Target, a bacterial transcriptional regulator (possibly a single domain of it): MANEICPVRDVIARISDKWSILSIYALGAYGKLRFSELIHKIDGISHRMLTVTLRNLEGDGYIKRTVYAEVPPRVDYELTELGRSLMQELSGIIGWAEKNGKEILAFRNKK

Starting binder, a nanobody of 121 residues: EVQLVESGGGLVQAGGSLRLSCAASGRTFEVAAMGWFRQAPGKERTFVARIYLAIGATYYADSVKGRFTISRDNAKNTVYLQMNSLKPEDTAIYYCAAQIILKTFGTESYWGQGTQVTVSS

A model of the two together, with the target as the first chain:
């Protein structure tokens, strides 16, 4: 009924998809990247999907887009301070996944 | 393609401190993270700490949180592990690792030869 913002649910929903997580991770791992470099770093993402993903991440303040007046124009993406803080939390989840991955896969693969 | 040289190991009494260094050379532009693992006699190599070189994000094993600090000097392609409040159970060969993140988001790791840390009681 009332559209009360639940910041936890809304924040999580906006970044829970595969492409958002991988884009933040690629920028956290490698720093400032161009669109074409992100396409190369993220296996299987389409240009359309990366465009939508970056727009949403920029709109929520996780990344900033910088346009350089060159010929042709250069556009770079990088994490903001907020995006860096999110990457800090993601590094913990990645570490957890590395620690527990064999157990999870064994459970998934039981006959 | 990436060579790693650790240094700074040695013998120290419990409660003491050591600082490990790991210098990377070769194709270091592809390295996303560097970190430390350790292997005690008769045990598996286990994770200690990781730092993502571009932004400095860190992650620590629970057993070393609050006692160990990983840091980087990107100009020297070097990472450090400051180890404080050392305990006998920290005794191990400490290996530096450099990690490249593949397009599938799996990792390819390069390892140093290790440096011995011995903590006497």
């Amino acid at each position: 009924m009332a559209n009360e913002i639940c910041p936890v649910r809304d924040v999580i929903a906006r970044i829970s998809d595969k492409w958002s997580i991988l884009s933040i991770y690629a920028l956290g791992a490698y720093g400032k990247l161009r669109f074409s470099e992100l396409i190369h770093k993220i296996d299987g993402i389409s240009h359309r999907m990366l465009t939508v993903t970056l727009r949403n991440l920029e709109g929520d303040g996780y990344i900033k887009r910088t346009v350089y007046a060159e010929v042709p124009p250069r556009v770079d993406y990088e994490l903001t301070e907020l995006g860096r803080s999110l990457m800090q939390e993601l590094s913990g989840i990645i570490g957890w996944a590395e620690k527990n991955g064999k157990e999870i896969l064994a459970f998934r693969n039981k006959k | 393609e990436v060579q790693l040289v650790e240094s700074g190991g040695g013998l120290v009494q419990a409660g003491g401190s050591l600082r490990l260094s790991c210098a990377a050379s070769g194709r270091t532009f592809e390295v996303a993270a560097m970190g430390w693992f350790r292997q005690a006699p008769g045990k598996e190599r286990t994770f200690v700490a990781r730092i993502y070189l571009a932004i400095g994000a860190t992650y620590y094993a629970d057993s070393v949180k609050g006692r160990f600090t990983i840091s980087r000097d990107n100009a020297k392609n070097t990472v450090y592990l400051q180890m404080n409040s050392l305990k006998p159970e920290d005794t191990a060969i400490y290996y530096c690792a450099a990690q490249i993140i593949l397009k599938t988001f799996g990792t390819e790791s390069y390892w140093g030869q290790g440096t011995q840390v011995t903590v006497s009681s």

The site was mostly helical, with the target's L22, Y25, A29 and Y30 in one stretch, H40 to D43 in another, and R84 to K99 in a third. The nanobody's CDR2 spanned the first and third stretches, CDR3 reached from Y25 and Y30 toward D43, and CDR1 touched A29 and Y30. Both chains are numbered sequentially, not by an antibody scheme, and mutations always refer to the binder. Every structure and every effect on binding described here was computed, not measured.

The first step was T58→F in CDR2, where threonine made backbone hydrogen bonds to the target's Q88 and S91. Against the starting design, the variant won on predicted affinity. Phenylalanine kept those bonds and also lay against Q88, while the binder's Y59 lost contact with S91. The ring probably helped by covering more of the helix surface. The mutation was carried forward.

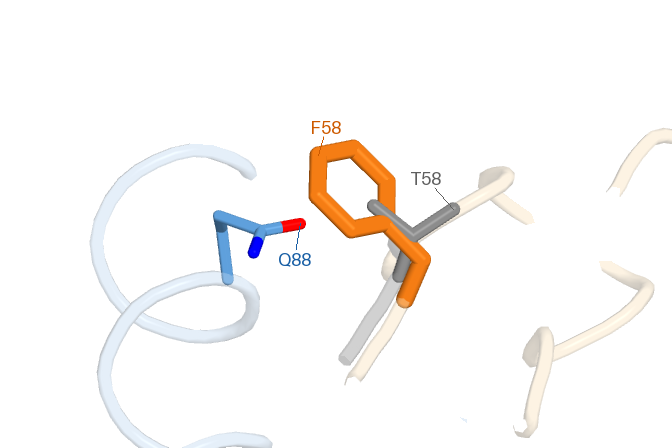
T58→F beside the target's Q88, with the old side chain in gray, the new one in orange and target residues in blue. Dashes in these pictures mark polar contacts in a single prediction; only those that persist from model to model count as bonds in the text.

The next step, A32→N, changed a CDR1 alanine that rested on the target's A29 and Y30. It impaired predicted binding and was dropped. Asparagine touched only Y30, and the binder lost a backbone hydrogen bond from its E30 to the target's Y30 and a salt bridge from its D62 to the target's K99. A larger, polar group seemed to fit poorly where a methyl had been.

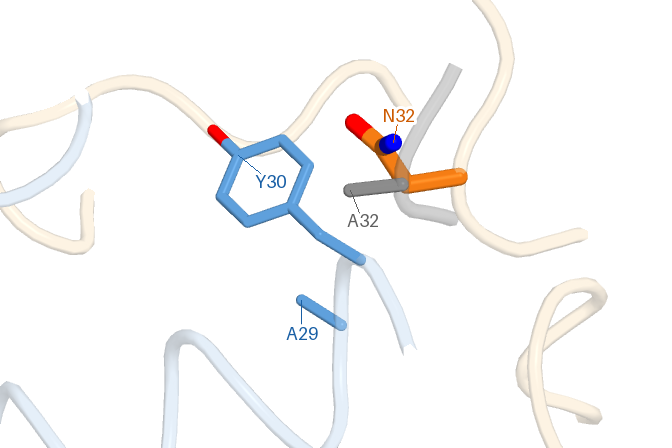
A32→N with the target's A29 and Y30.

A32→V replaced the same alanine, still set against the target's A29 and Y30. The model gave much weaker binding, so alanine stayed. Valine retained both contacts, but the binder's E30 and Y52 lost their hydrogen bonds, and its L102 took over from I101 against the target's Y25. Since a polar and a nonpolar replacement had both lost, size was the likely problem.

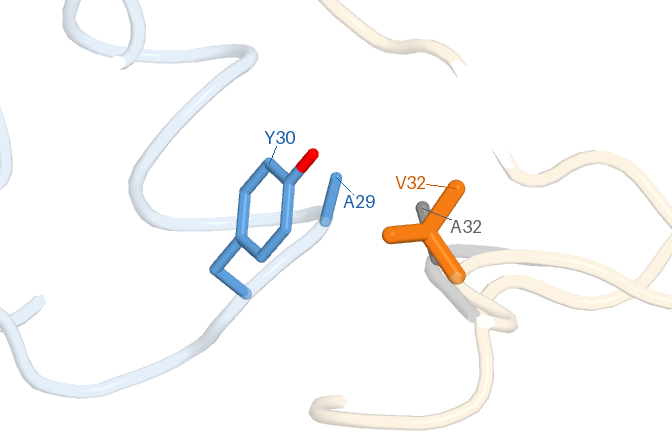
A32→V with the target's A29 and Y30.

Y52→V altered a CDR2 tyrosine that touched the target's Y25, A29, M87 and S91 and hydrogen-bonded to Y25. It likely made the nanobody a far looser binder than the best design so far, and was rejected. No reliable pose emerged. Valine was presumably too short to bridge the two helices as the ring had.

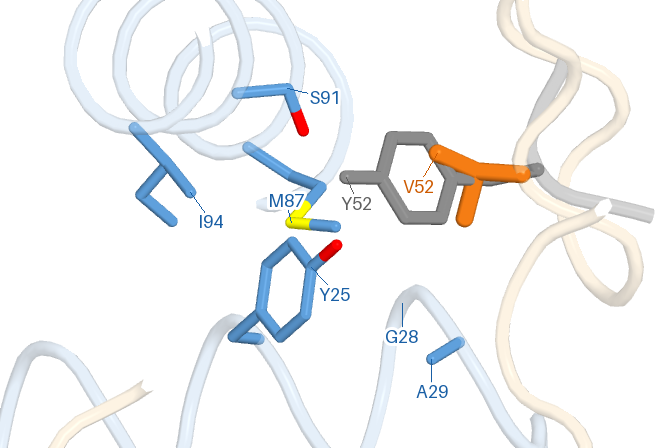
Y52→V among target residues including Y25, A29, M87 and S91.

In CDR3, T104→N replaced a threonine lying against the target's D43. The variant roughly tied with the best design so far on predicted affinity and was not adopted. Asparagine made the same contact, suggesting that one small polar side chain served about as well as another. The hydrogen bond from the binder's Y52 to the target's Y25 disappeared at no evident cost.

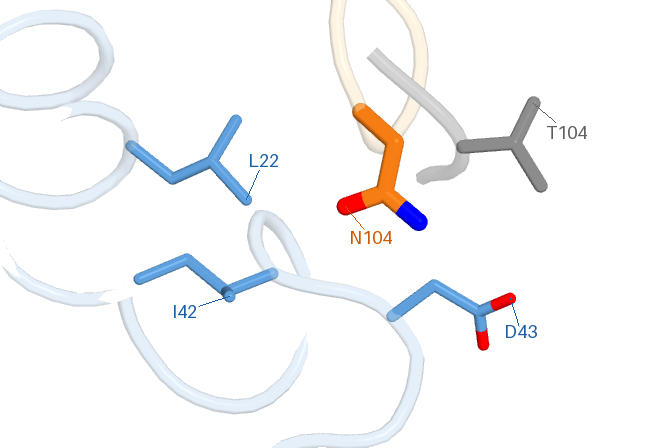
T104→N near the target's L22, I42 and D43.

Y52→M returned to the tyrosine between the target's Y25, A29, M87 and S91. Introduced into this binder, it severely impaired predicted binding and was discarded. The complex could not be modelled with confidence. Methionine is long and hydrophobic, but its flexible chain was apparently no substitute for a flat, rigid ring.

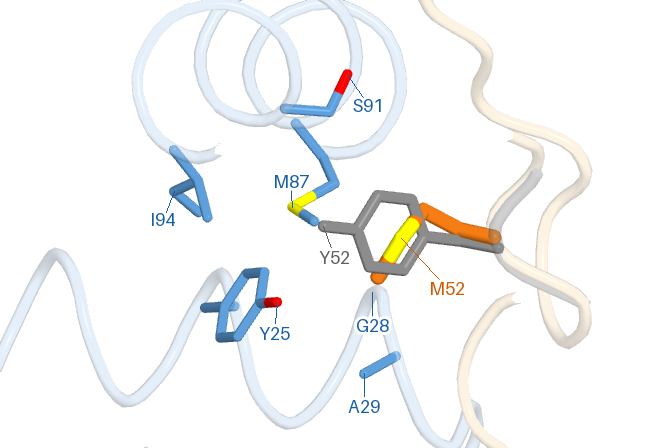
Y52→M among target residues including Y25, A29, M87 and S91.

R50→N changed the CDR2 arginine that formed a salt bridge with the target's E98. The computed result was weaker binding, and arginine was retained. Asparagine made no consistent contact with the target, and no other contact changed. The loss of both reach and positive charge was the likely cause.

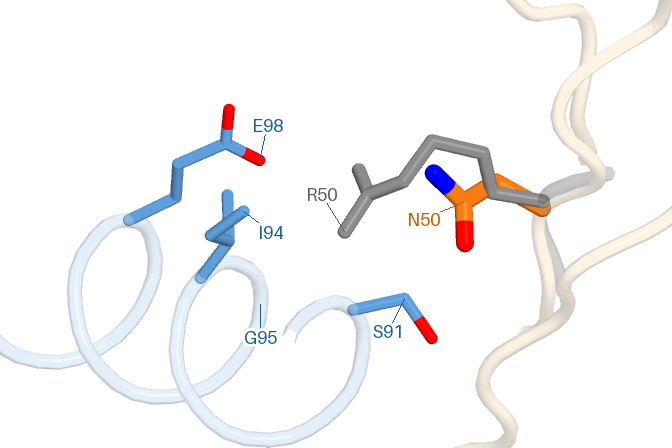
R50→N near the target's S91, I94, G95 and E98.

T104→G removed the side chain that lay against the target's D43. This likely made the nanobody a tighter binder, and the variant became the best design so far. Glycine formed a backbone-to-backbone hydrogen bond with the target's K41, and the neighboring F105 reached the target's I94, although the hydrogen bond from Y52 to the target's Y25 was lost. Glycine's small size and backbone freedom may have let CDR3 settle closer.

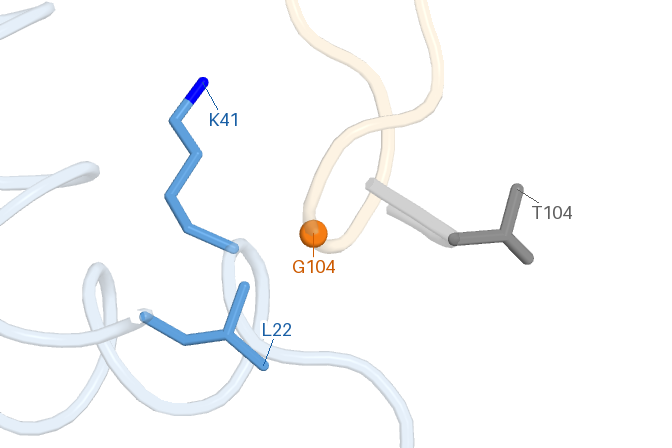
T104→G with the target's L22 and K41, the old binder laid onto the new pose.

A32→N was then tried in this new background, again replacing the alanine on the target's A29 and Y30. Against the best design so far, it lost on predicted affinity and was set aside. As before, contact with A29 and the hydrogen bond from the binder's E30 were lost, and F105 also left the target's I94. New CDR3 contacts, including a salt bridge from K103 to the target's D43, evidently did not compensate.

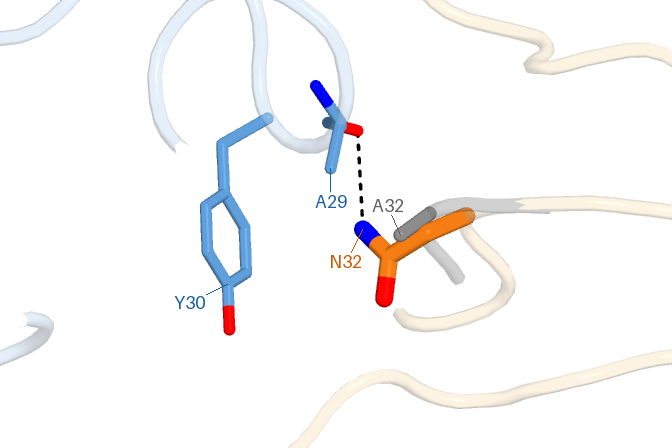
A32→N in the G104 background, with the target's A29 and Y30.

G104→R replaced the glycine whose backbone bonded to that of the target's K41. It weakened predicted binding, so glycine remained. Arginine formed a salt bridge with the target's D43, but the bond to K41 vanished, as did the contact between the binder's F105 and the target's I94. The close approach of the loop appeared to be worth more than this charge pair.

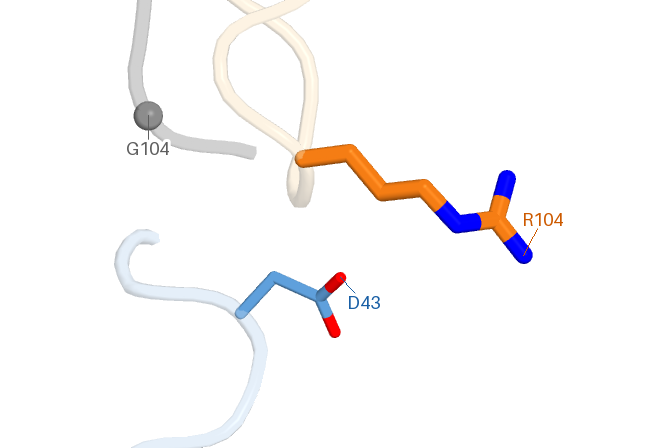
G104→R with the target's D43, the old binder laid onto the new pose.

I55→H changed a CDR2 isoleucine that touched the target's G28, R84 and M87. The model indicated improved binding, and the mutation was kept. Histidine stayed against G28 and R84 but no longer touched M87. A flat, polar ring might suit the surroundings of an arginine better than an aliphatic branch, but no new contact accounted for the gain.

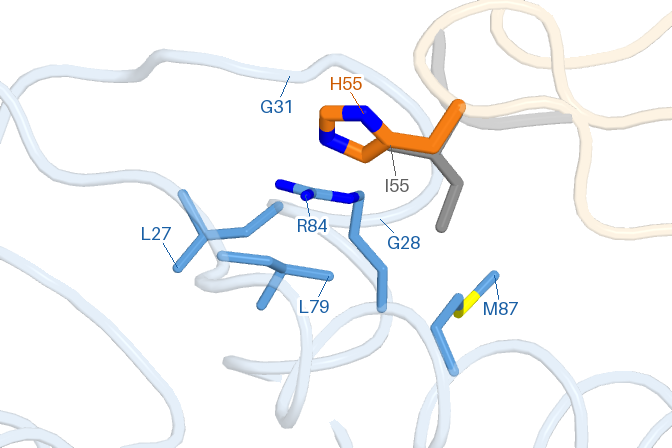
I55→H among target residues including G28, R84 and M87.

L102→F replaced a CDR3 leucine that only grazed the target's K41. The variant was predicted to bind more tightly than the best design so far and took its place. Phenylalanine itself had no lasting contact with the target. Elsewhere, the binder's A54 gained a backbone-to-backbone hydrogen bond with A29, its I101 reached K41, and its G106 made a backbone hydrogen bond to Y25. The benefit was probably indirect, arising from the shape or seating of the loops.

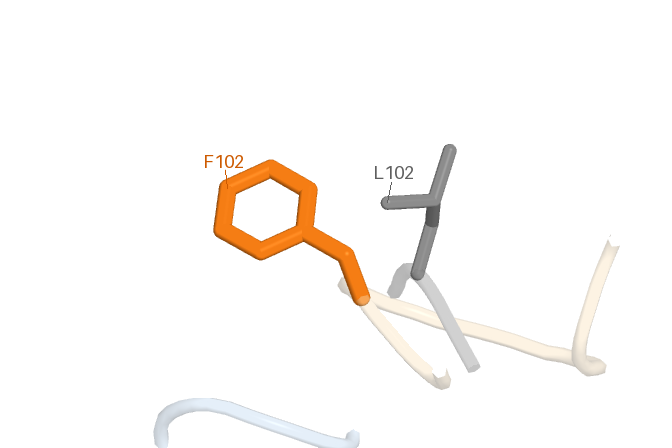
L102→F, with no target residue close enough to be drawn.

V31→W changed a CDR1 valine in marginal contact with the target's Y30. The variant lost heavily on predicted affinity and was rejected. It yielded no trustworthy pose. So slight an original contact did not explain the loss, though the bulky indole may have disturbed CDR1 or the loops beside it.

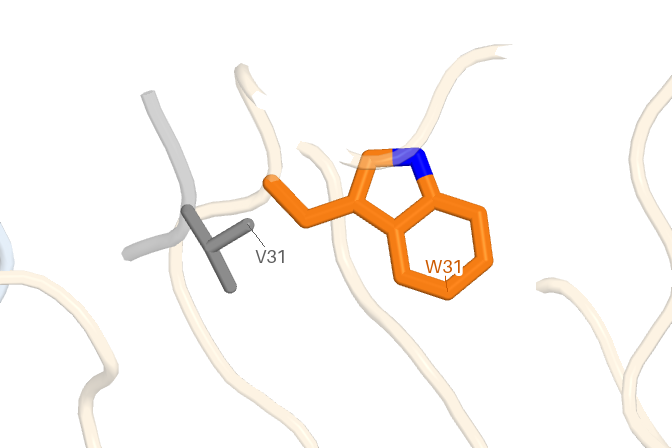
V31→W, with no target residue close enough to be drawn.

F58→R replaced the phenylalanine that lay on the target's Q88 and made backbone hydrogen bonds to Q88 and S91. It greatly impaired predicted binding, and phenylalanine stayed. No dependable pose was found. Because threonine had been tolerated and phenylalanine preferred, a long, charged side chain may have been hard to accommodate so close to this helix.

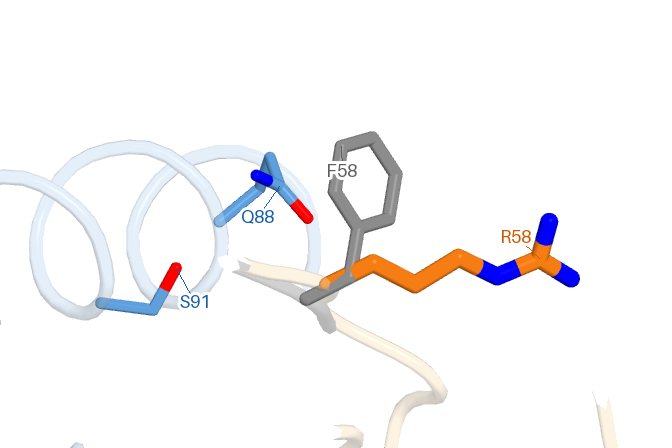
F58→R with the target's Q88 and S91, the variant laid onto the earlier design's pose.

L53→I altered a CDR2 leucine that just brushed the target's A29. The model gave weaker binding, and the mutation was dropped. Isoleucine brushed A29 in the same way, so the contacts offered no explanation. Branching next to the backbone may have strained the loop.

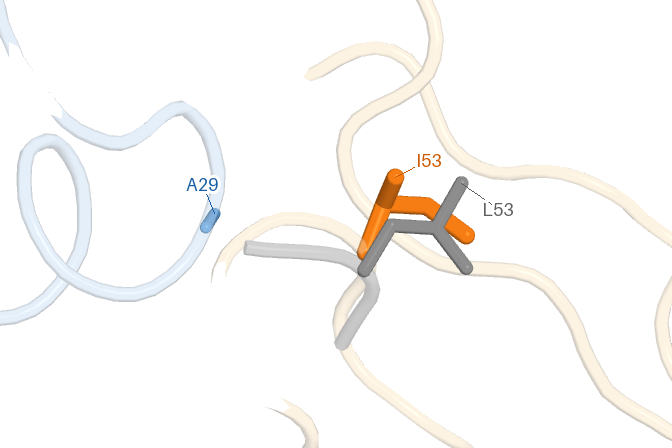
L53→I beside the target's A29.

Y52→N replaced the tyrosine that still touched the target's Y25, A29, M87 and S91, now without its hydrogen bond. It likely made the nanobody a much looser binder and was not kept. As with valine and methionine, no convincing pose resulted. Together, these results suggested that the ring's packing mattered more than the bond to Y25.

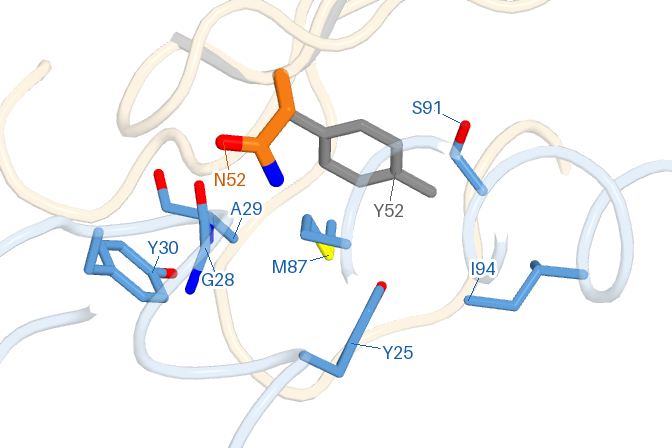
Y52→N among target residues including Y25, A29, M87 and S91, the variant laid onto the earlier design's pose.

A54→V changed a CDR2 alanine that rested on the target's Y30 and shared a backbone-to-backbone hydrogen bond with its A29. Against the best design so far, the variant lost on predicted affinity, so alanine was retained. Valine kept the Y30 contact but lost the hydrogen bond, probably because its extra bulk held the two backbones apart.

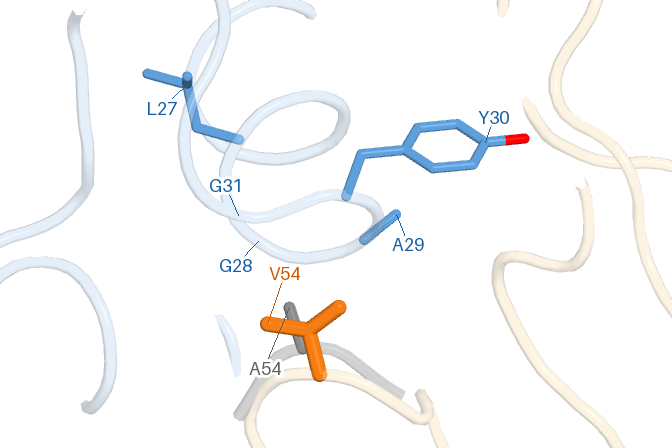
A54→V beside target residues L27 to G31, including A29 and Y30.

The best design overall carried I55→H/T58→F/L102→F/T104→G. It was predicted to bind far better than the starting nanobody, and its interface was modelled with confidence.

Final sequence: EVQLVESGGGLVQAGGSLRLSCAASGRTFEVAAMGWFRQAPGKERTFVARIYLAHGAFYYADSVKGRFTISRDNAKNTVYLQMNSLKPEDTAIYYCAAQIIFKGFGTESYWGQGTQVTVSS

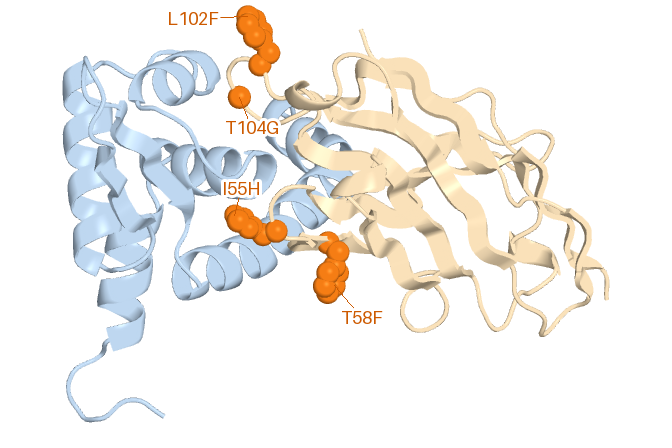
The whole final complex, with the target in pale blue, the binder in pale orange and the side chains that differ from the start as orange spheres.

For this target, the predictions favored a tyrosine at binder position 52, bridging the target's Y25 and A29 on one helix and M87 and S91 on the other. Around it, they favored arginine at 50 to pair with the target's E98, phenylalanine at 58 against Q88, and histidine at 55 beside G28 and R84. In CDR3, glycine at 104 was preferred for a close backbone approach to the target's K41, and phenylalanine at 102 seemed to help indirectly. The binder's I101 lay against Y25, Y30 and K41, and its F105 against I21, L22, Y25 and I94, although neither was tested by mutation.

The predictions also favored keeping alanine at binder positions 32 and 54, where the target's A29 and Y30 appeared to leave little room. They disfavored nonaromatic replacements at 52, asparagine at 50, arginine at 58, and trading the backbone bond at 104 for a salt bridge. Tryptophan at 31 and isoleucine at 53 also fared worse, so positions with little target contact were not necessarily free to change.